The target is a bacterial protein of the glyoxalase/bleomycin resistance/extradiol dioxygenase family.

Target sequence: MKPQSILETVLYANSIDEAVWFYHEVLGLDMPAGQSNLMTLFRIDANQVLLIFDPKISDQPGRGVPSHGARGPGHIGLGIQLSDYQAWLDRLSEHGIAIEKEIEWERSYLAKSIYFRDPSGNSVELITTDIWK

Starting nanobody, numbered sequentially along the chain: QVQLQESGGGLVQAGGSLRLSCAASGTTSGIDTTGWYRQAPGKERELVAGIYSNGYTAYADSVKGRFTISRDNAKNTVYLQMNSLKPEDTAVYYCAVSRDLLLFYRGYIDYWGQGTQVTVSS

Predicted structure:
Amino acid sequence: MKPQSILETVLYANSIDEAVWFYHEVLGLDMPAGQSNLMTLFRIDANQVLLIFDPKISDQPGRGVPSHGARGPGHIGLGIQLSDYQAWLDRLSEHGIAIEKEIEWERSYLAKSIYFRDPSGNSVELITTDIWK
Amino acid sequence: QVQLQESGGGLVQAGGSLRLSCAASGTTSGIDTTGWYRQAPGKERELVAGIYSNGYTAYADSVKGRFTISRDNAKNTVYLQMNSLKPEDTAVYYCAVSRDLLLFYRGYIDYWGQGTQVTVSS
């Protein structure tokens, strides 16, 4: 037997408020029902979530679950439709987000990525959804 | 251990107001989320309003604009101001706390109050 899927993906942030602005306002993820100094949660789809923690709080003892808190830049790849690629570039530009790199992948079909940083320095990639087929 | 004591329930006419209080005692450090839930007879318990450690608040659609949750940190007390009450608001109202917003999202509540009855007559 094996795990069937990734249900939770974690990034760490210097500020939960800045992360909420970035992932909600810039990336368009639905506003979470709530947030705290410890963390917030964004639904990616019906069964997958992005959790964002302040590692200065999440790594402390006494939580109801085991502690964790990595330091340094993390990475996440978020799937987009190729037909929306230019619209994503435009949206990032409208919010003053600098593009770090664009890559066209060597595939038998067109596949592309846009790389940039969130406010905490995590590497964020928007990547066309067929890349891992 | 945390103990939660609700007060402020009672009988009120439709259109009236009530203010519920939830006083927390014991080891209250580490409380991240406080919420008010309600349960009408034969219904599932439902979240009415929540207040989080950073002051952010959230409300059920059925009470938005009529209910206000607030907190007095000096008294370790959370309030639910209920205005423009309707017969549909009749329920037992429970205070609930979670040490961790993740646990709250997973449906786990660390501590519940005993409940206070709110009855709204037409």

Every structure and outcome here is a computer prediction of binding, not a measurement.

## D100N and R106F

The first variant carries D100N and R106F, both in the nanobody's CDR3. Asp100 forms a salt bridge with the target's Arg63 and rests against its Leu38, while Arg106 pairs with target Glu8.

The predicted effect is strongly negative, and the variant finds no reliable pose. Losing both charge pairs is the likely cause, though their shares can't be separated. The starting design remains the parent.

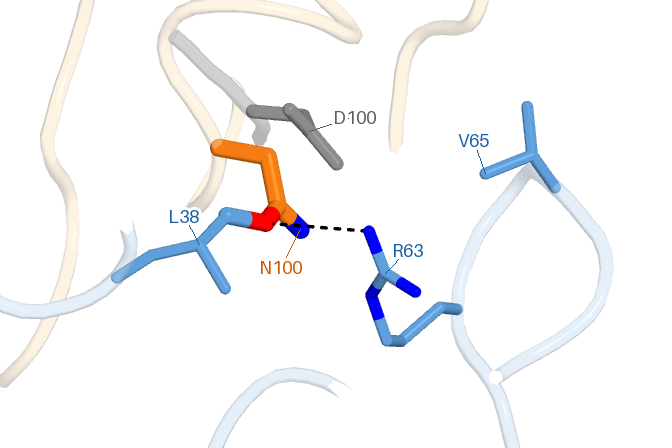
D100N beside target Leu38, Arg63 and Val65, with the old side chain gray, the new one orange and target residues blue. In every panel, a dashed line is a polar contact in that particular model; the text follows the consensus of the predictions, so the two can differ.

## L103I

Leu103, also in CDR3, lies against the target's Gly64. L103I moves its branch point closer to the backbone.

This has a negative predicted effect, so the edit is dropped. The model can't place the variant with confidence, leaving no contacts to explain why.

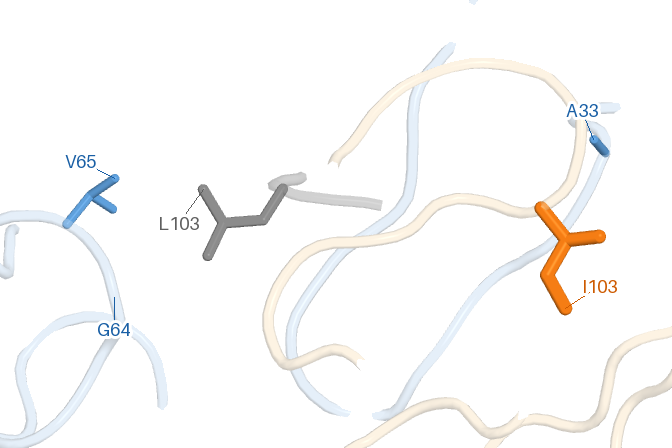
L103I overlaid on the parent's pose, near target Ala33, Gly64 and Val65.

## L102Y and Y105F

Next come L102Y and Y105F in CDR3. Leu102 touches only target Met39. Tyr105 sits against the target's Ala33 and Leu41 and hydrogen-bonds to the backbone of its Ala33 and Gly34.

Together they have a positive predicted effect, and this variant becomes the parent. Tyr102 hydrogen-bonds to target Glu8 and fits against Glu8, Met39, Leu51, Phe53 and Val65. Phe105 gives up the hydrogen bonds but contacts target Ala33, Gly34, Met39 and Leu41. Broader coverage of this largely hydrophobic patch probably helps, although this variant can't divide the credit.

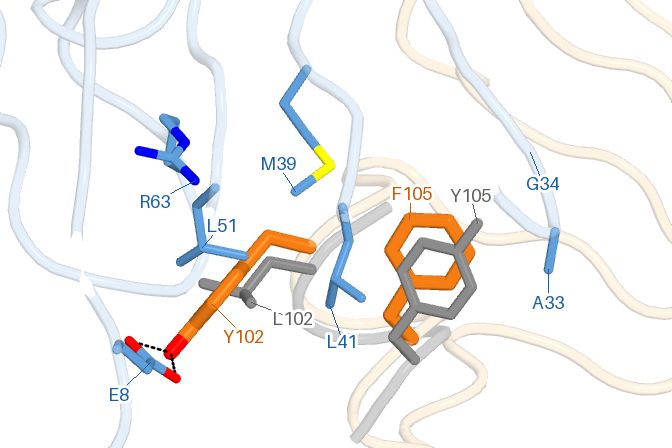
L102Y and Y105F among target residues including Glu8, Met39, Leu41 and Leu51.

## A58S

Ala58 in CDR2 only grazes the target's Ala33, and A58S gives it a hydroxyl.

The predicted effect is positive, and the edit is kept. Ser58 hydrogen-bonds to the backbone of target Ala33, a plausible gain for little added bulk.

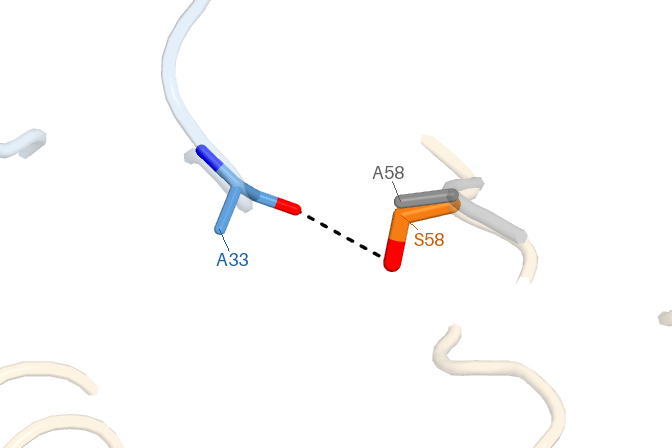
A58S next to target Ala33.

## L103I on the current parent

L103I returns, now alongside Tyr102, Phe105 and Ser58. Leu103 still rests on target Gly64.

This time the predicted effect is neutral, and the parent keeps leucine. Ile103 makes the same Gly64 contact. Perhaps the improved interface tolerates a change that the starting one could not.

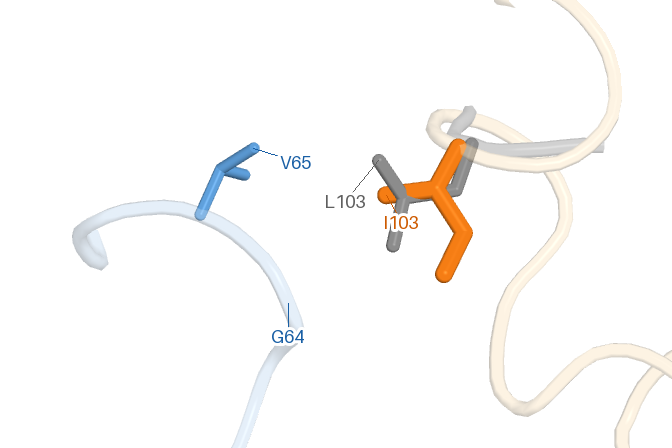
L103I beside target Gly64 and Val65.

## F105A

F105A removes the CDR3 ring that covers the target's Ala33, Gly34, Met39 and Leu41.

The edit is set aside with a negative predicted effect. Ala105 hardly reaches target Leu41, and the nanobody's Ser58 loses its hydrogen bond. A methyl group seems too small for this space.

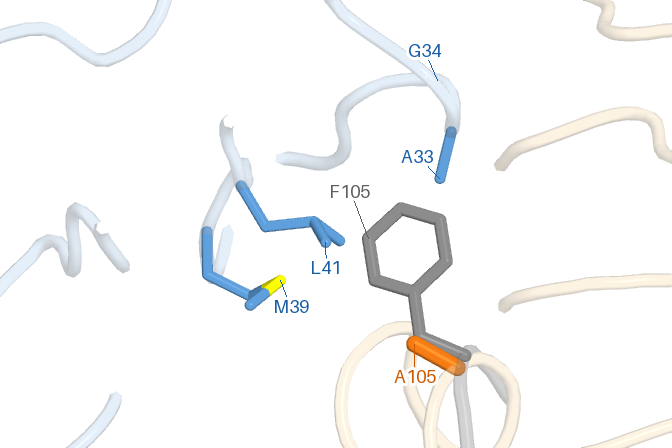
F105A with target Ala33, Gly34, Met39 and Leu41.

## Y52N

Tyr52 in CDR2 lies along the target loop formed by Gly34, Gln35 and Ser36. Y52N substitutes a short, polar amide.

A large negative effect is predicted, with no dependable pose, so tyrosine stays. Glycine leaves a loop's backbone exposed, and a flat ring may cover it much better than asparagine can.

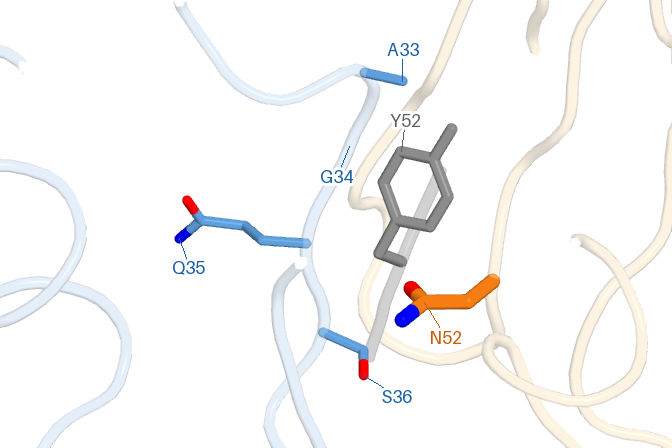
Y52N against the target loop from Ala33 to Ser36.

## S53T

Ser53 in CDR2 hydrogen-bonds to the backbone of target Asn37. S53T keeps the hydroxyl and adds a methyl.

The predicted effect is neutral, and the parent is unchanged. Thr53 loses the bond and just brushes target Ser36 and Asn37, suggesting that this bond alone matters little.

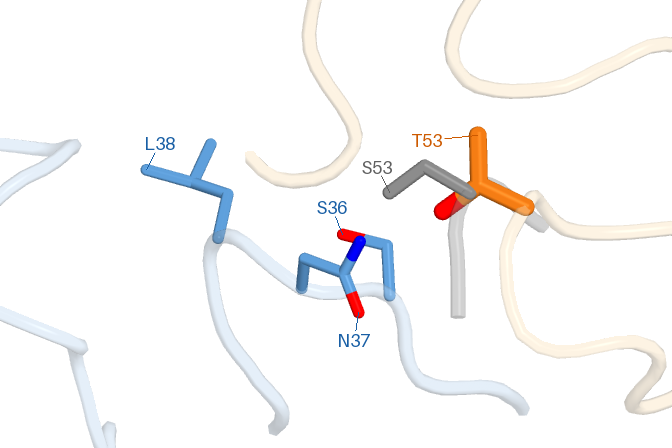
S53T near target Ser36, Asn37 and Leu38.

## Y52V

Y52V puts a small, branched hydrophobe in place of the ring that spans target Gly34 to Ser36.

Here the predicted effect is negative, and the edit is discarded. Val52 reaches only Ser36. The nanobody's Asp32 and Ser53 lose their hydrogen bonds to target Ser36 and Asn37, and its Asn54 slips off Gln35, though Asp100 picks up target Leu38. The ring may help seat its neighbors.

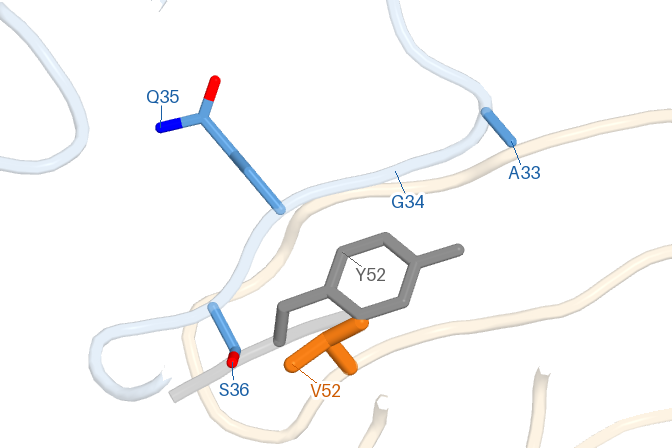
Y52V beside target Ala33, Gly34, Gln35 and Ser36.

## Y52S and D100P

This variant combines Y52S with D100P. Tyr52 covers the target's Gly34 to Ser36, and Asp100 pairs with its Arg63.

The pair's predicted effect is sharply negative, and neither edit survives. No convincing pose emerges. The missing ring, the lost charge or proline's constraint on CDR3 could each contribute.

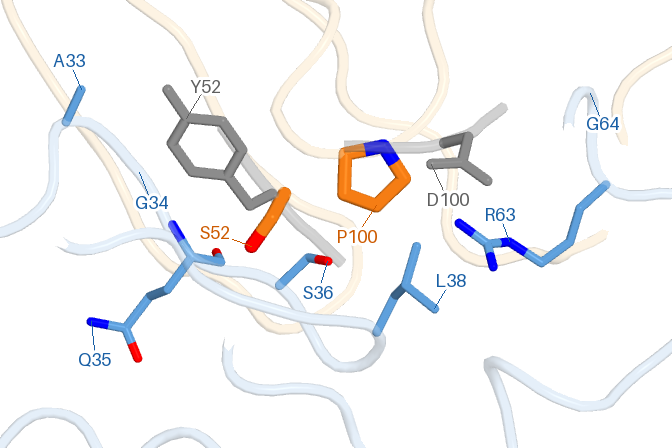
Y52S and D100P overlaid on the parent's pose, near target residues including Gly34, Gln35, Ser36 and Arg63.

## Y102L

Y102L restores the original leucine. The tyrosine it replaces bonds to target Glu8 and contacts Met39, Leu51, Phe53 and Val65.

The reversal has a negative predicted effect, so Tyr102 stays. Leu102 again touches only Met39. With Phe105 held constant, this shows that tyrosine contributes in its own right, probably through both its reach and its hydroxyl.

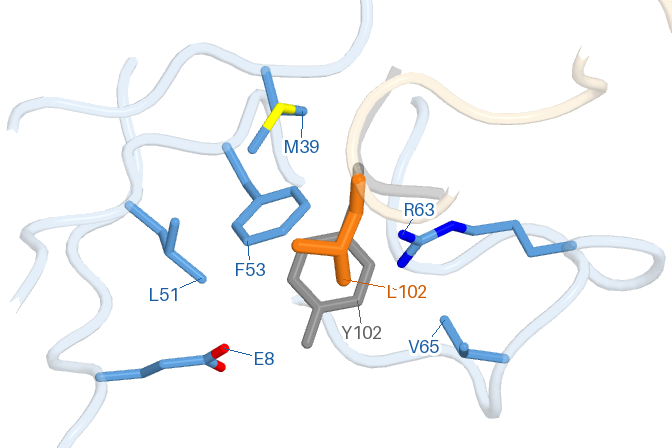
Y102L among target Glu8, Met39, Leu51, Phe53, Arg63 and Val65.

## L101N

Leu101 in CDR3 nestles against the target's Gln35, Ser36 and Met39. L101N makes it polar at a similar size.

The predicted effect is negative, and leucine is retained. Asn101 hydrogen-bonds to target Ser36 and the Met39 backbone, and Asp100 gains contact with target Leu38. However, the nanobody's Asp32, Ser53 and Ser58 all lose their hydrogen bonds. The new bonds appear to come at the expense of the surrounding fit.

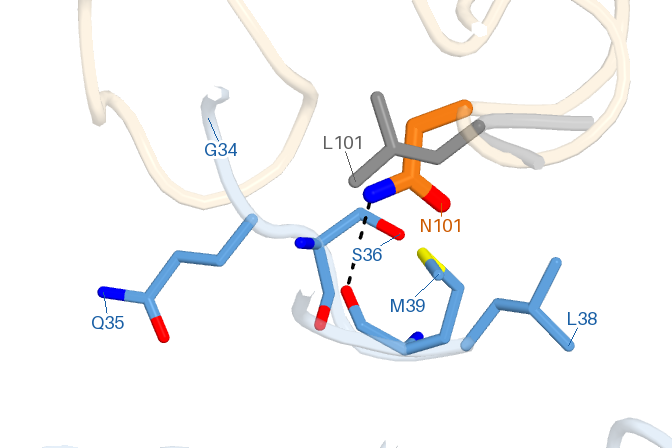
L101N with target Gly34, Gln35, Ser36, Leu38 and Met39.

## Y52M

Y52M offers a long, flexible hydrophobe where Tyr52 meets target Gly34, Gln35 and Ser36.

With a negative predicted effect, this edit is left behind. Met52 merely skims the target's Ala33 to Gln35, and the neighboring contacts shift as they did with valine. Hydrophobicity alone seems no substitute for the ring's shape.

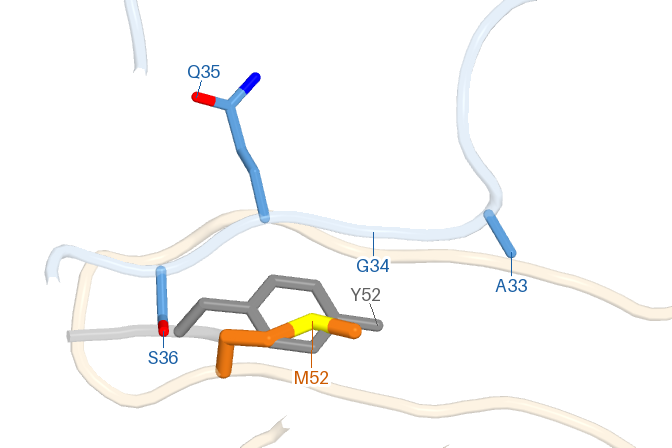
Y52M along the target loop from Ala33 to Ser36.

## L101Q

L101Q places a longer amide where Leu101 contacts target Gln35, Ser36 and Met39.

The predicted effect is large and negative, and the parent stands. Gln101 keeps those contacts and adds hydrogen bonds to target Gly34 and Ser36. Yet the nanobody's Asp32 and Ser58 lose their bonds, and its Phe105 leaves Gly34. As with asparagine, a polar group here may disturb its neighbors and be costly to bury.

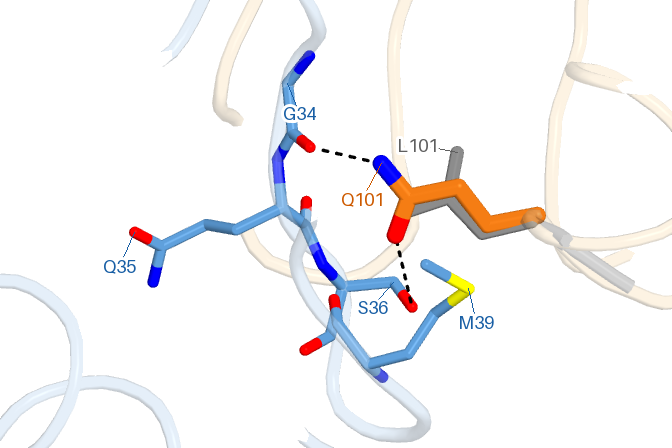
L101Q beside target Gly34, Gln35, Ser36 and Met39.

## Y102R

Tyr102 bonds to target Glu8 amid Met39, Leu51, Phe53 and Val65. Y102R brings a positive charge to that spot.

The predicted effect is heavily negative, so the edit is rejected. The variant has no trustworthy pose. Arginine could in principle pair with Glu8, but the nanobody's Arg106 already does, and the hydrophobic surroundings probably suit a charge poorly.

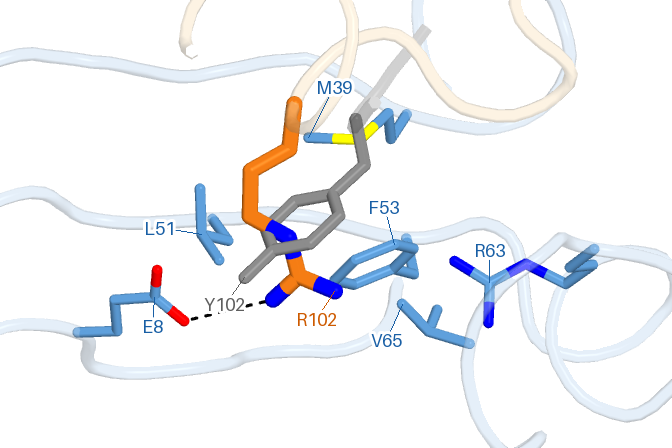
Y102R among target Glu8, Met39, Leu51, Phe53, Arg63 and Val65.

## I109V

I109V trims a methyl from Ile109, a CDR3 residue with no consistent target contact.

A positive effect is predicted, making this variant the parent. Val109 also stays clear of the target, and the nanobody's Ser58 even loses its hydrogen bond. The contacts don't explain the gain, though CDR3 might settle differently.

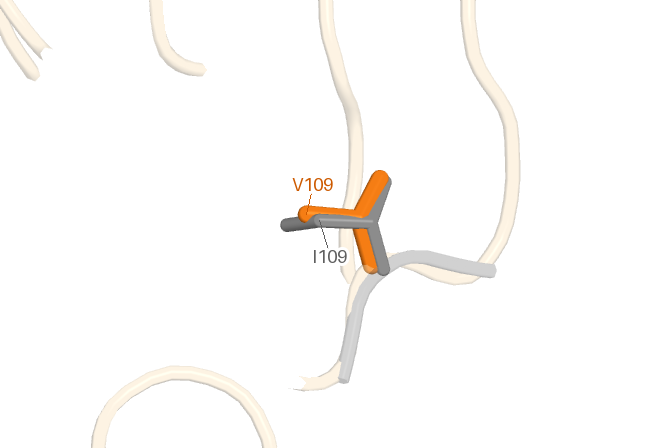
I109V, with no target residue close enough to draw.

## T33L

The nanobody's Thr33, in CDR1, has no lasting contact with the target. T33L makes it larger and more hydrophobic.

Its predicted effect is positive, and the edit is carried forward. Leu33 makes no steady contact either, so any benefit is presumably indirect, perhaps through support of the binding loops.

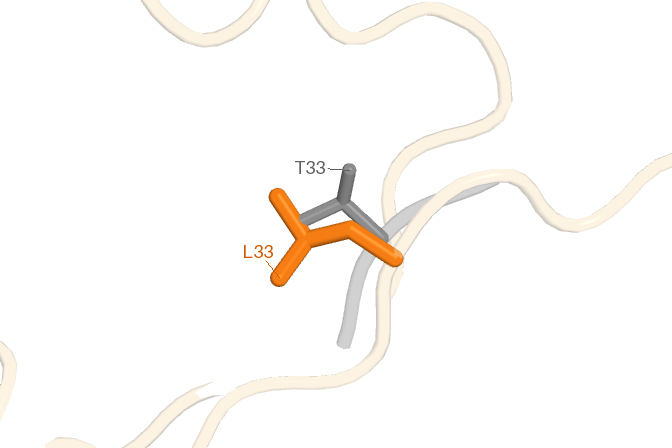
T33L, with no target residue near enough to show.

## Y56D

Tyr56 in CDR2 rests on target Gly34 and Gln35. Y56D exchanges its ring for a short acid.

The predicted effect is strongly negative, and the edit is not kept. Asp56 hydrogen-bonds to Gln35 but no longer covers Gly34. Nearby contacts reshuffle: the nanobody's Tyr52 gains a backbone bond to Gly34 but leaves Ser36, and its Phe105 shifts from target Gly34 to Ala33. New hydrogen bonds apparently can't replace the ring's coverage.

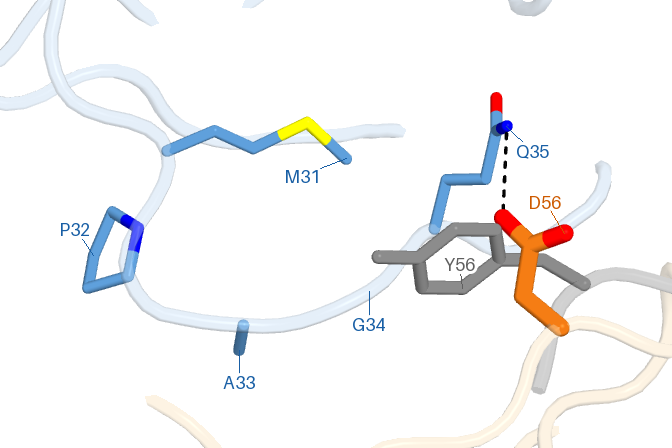
Y56D beside the target stretch from Met31 to Gln35.

## What this target wants

The best design carries T33L, A58S, L102Y, Y105F and I109V. Its interface is confidently modelled, and its predicted binding is far better than the starting nanobody's.

Final sequence: QVQLQESGGGLVQAGGSLRLSCAASGTTSGIDLTGWYRQAPGKERELVAGIYSNGYTSYADSVKGRFTISRDNAKNTVYLQMNSLKPEDTAVYYCAVSRDLYLFFRGYVDYWGQGTQVTVSS

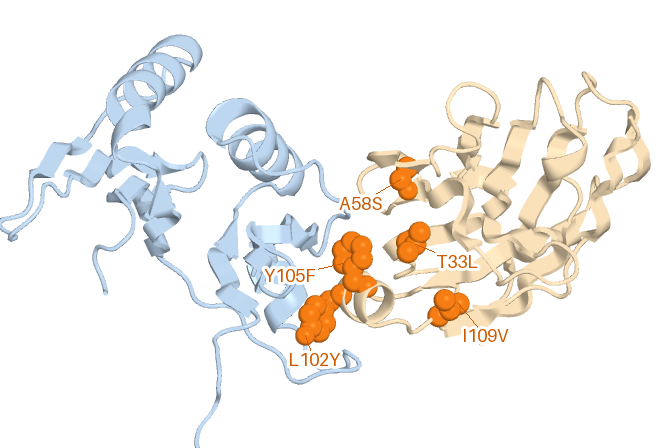
The final complex, with the target pale blue, the nanobody pale orange and side chains that differ from the start as orange spheres.

The predictions favor aromatic rings at nanobody positions 52 and 56, laid against the target loop around Gly34 and Gln35. In CDR3, they favor leucine at 101, phenylalanine over alanine at 105, and tyrosine at 102, where it covers the target's Met39, Leu51, Phe53 and Val65 while bonding to Glu8.

Asp100 and Arg106, paired with target Arg63 and Glu8, look worth keeping, although neither was changed alone. Ser58, Leu33 and Val109 in the nanobody bring predicted gains, but none has a steady contact in the final model. Positions 53 and 103 accept conservative swaps in the improved interface.

The edits to avoid are those that remove the rings, put a charge at 102 or make 101 polar. At 56 and 101, new hydrogen bonds come with worse predicted binding, so the predictions favor preserving close aromatic and hydrophobic packing first.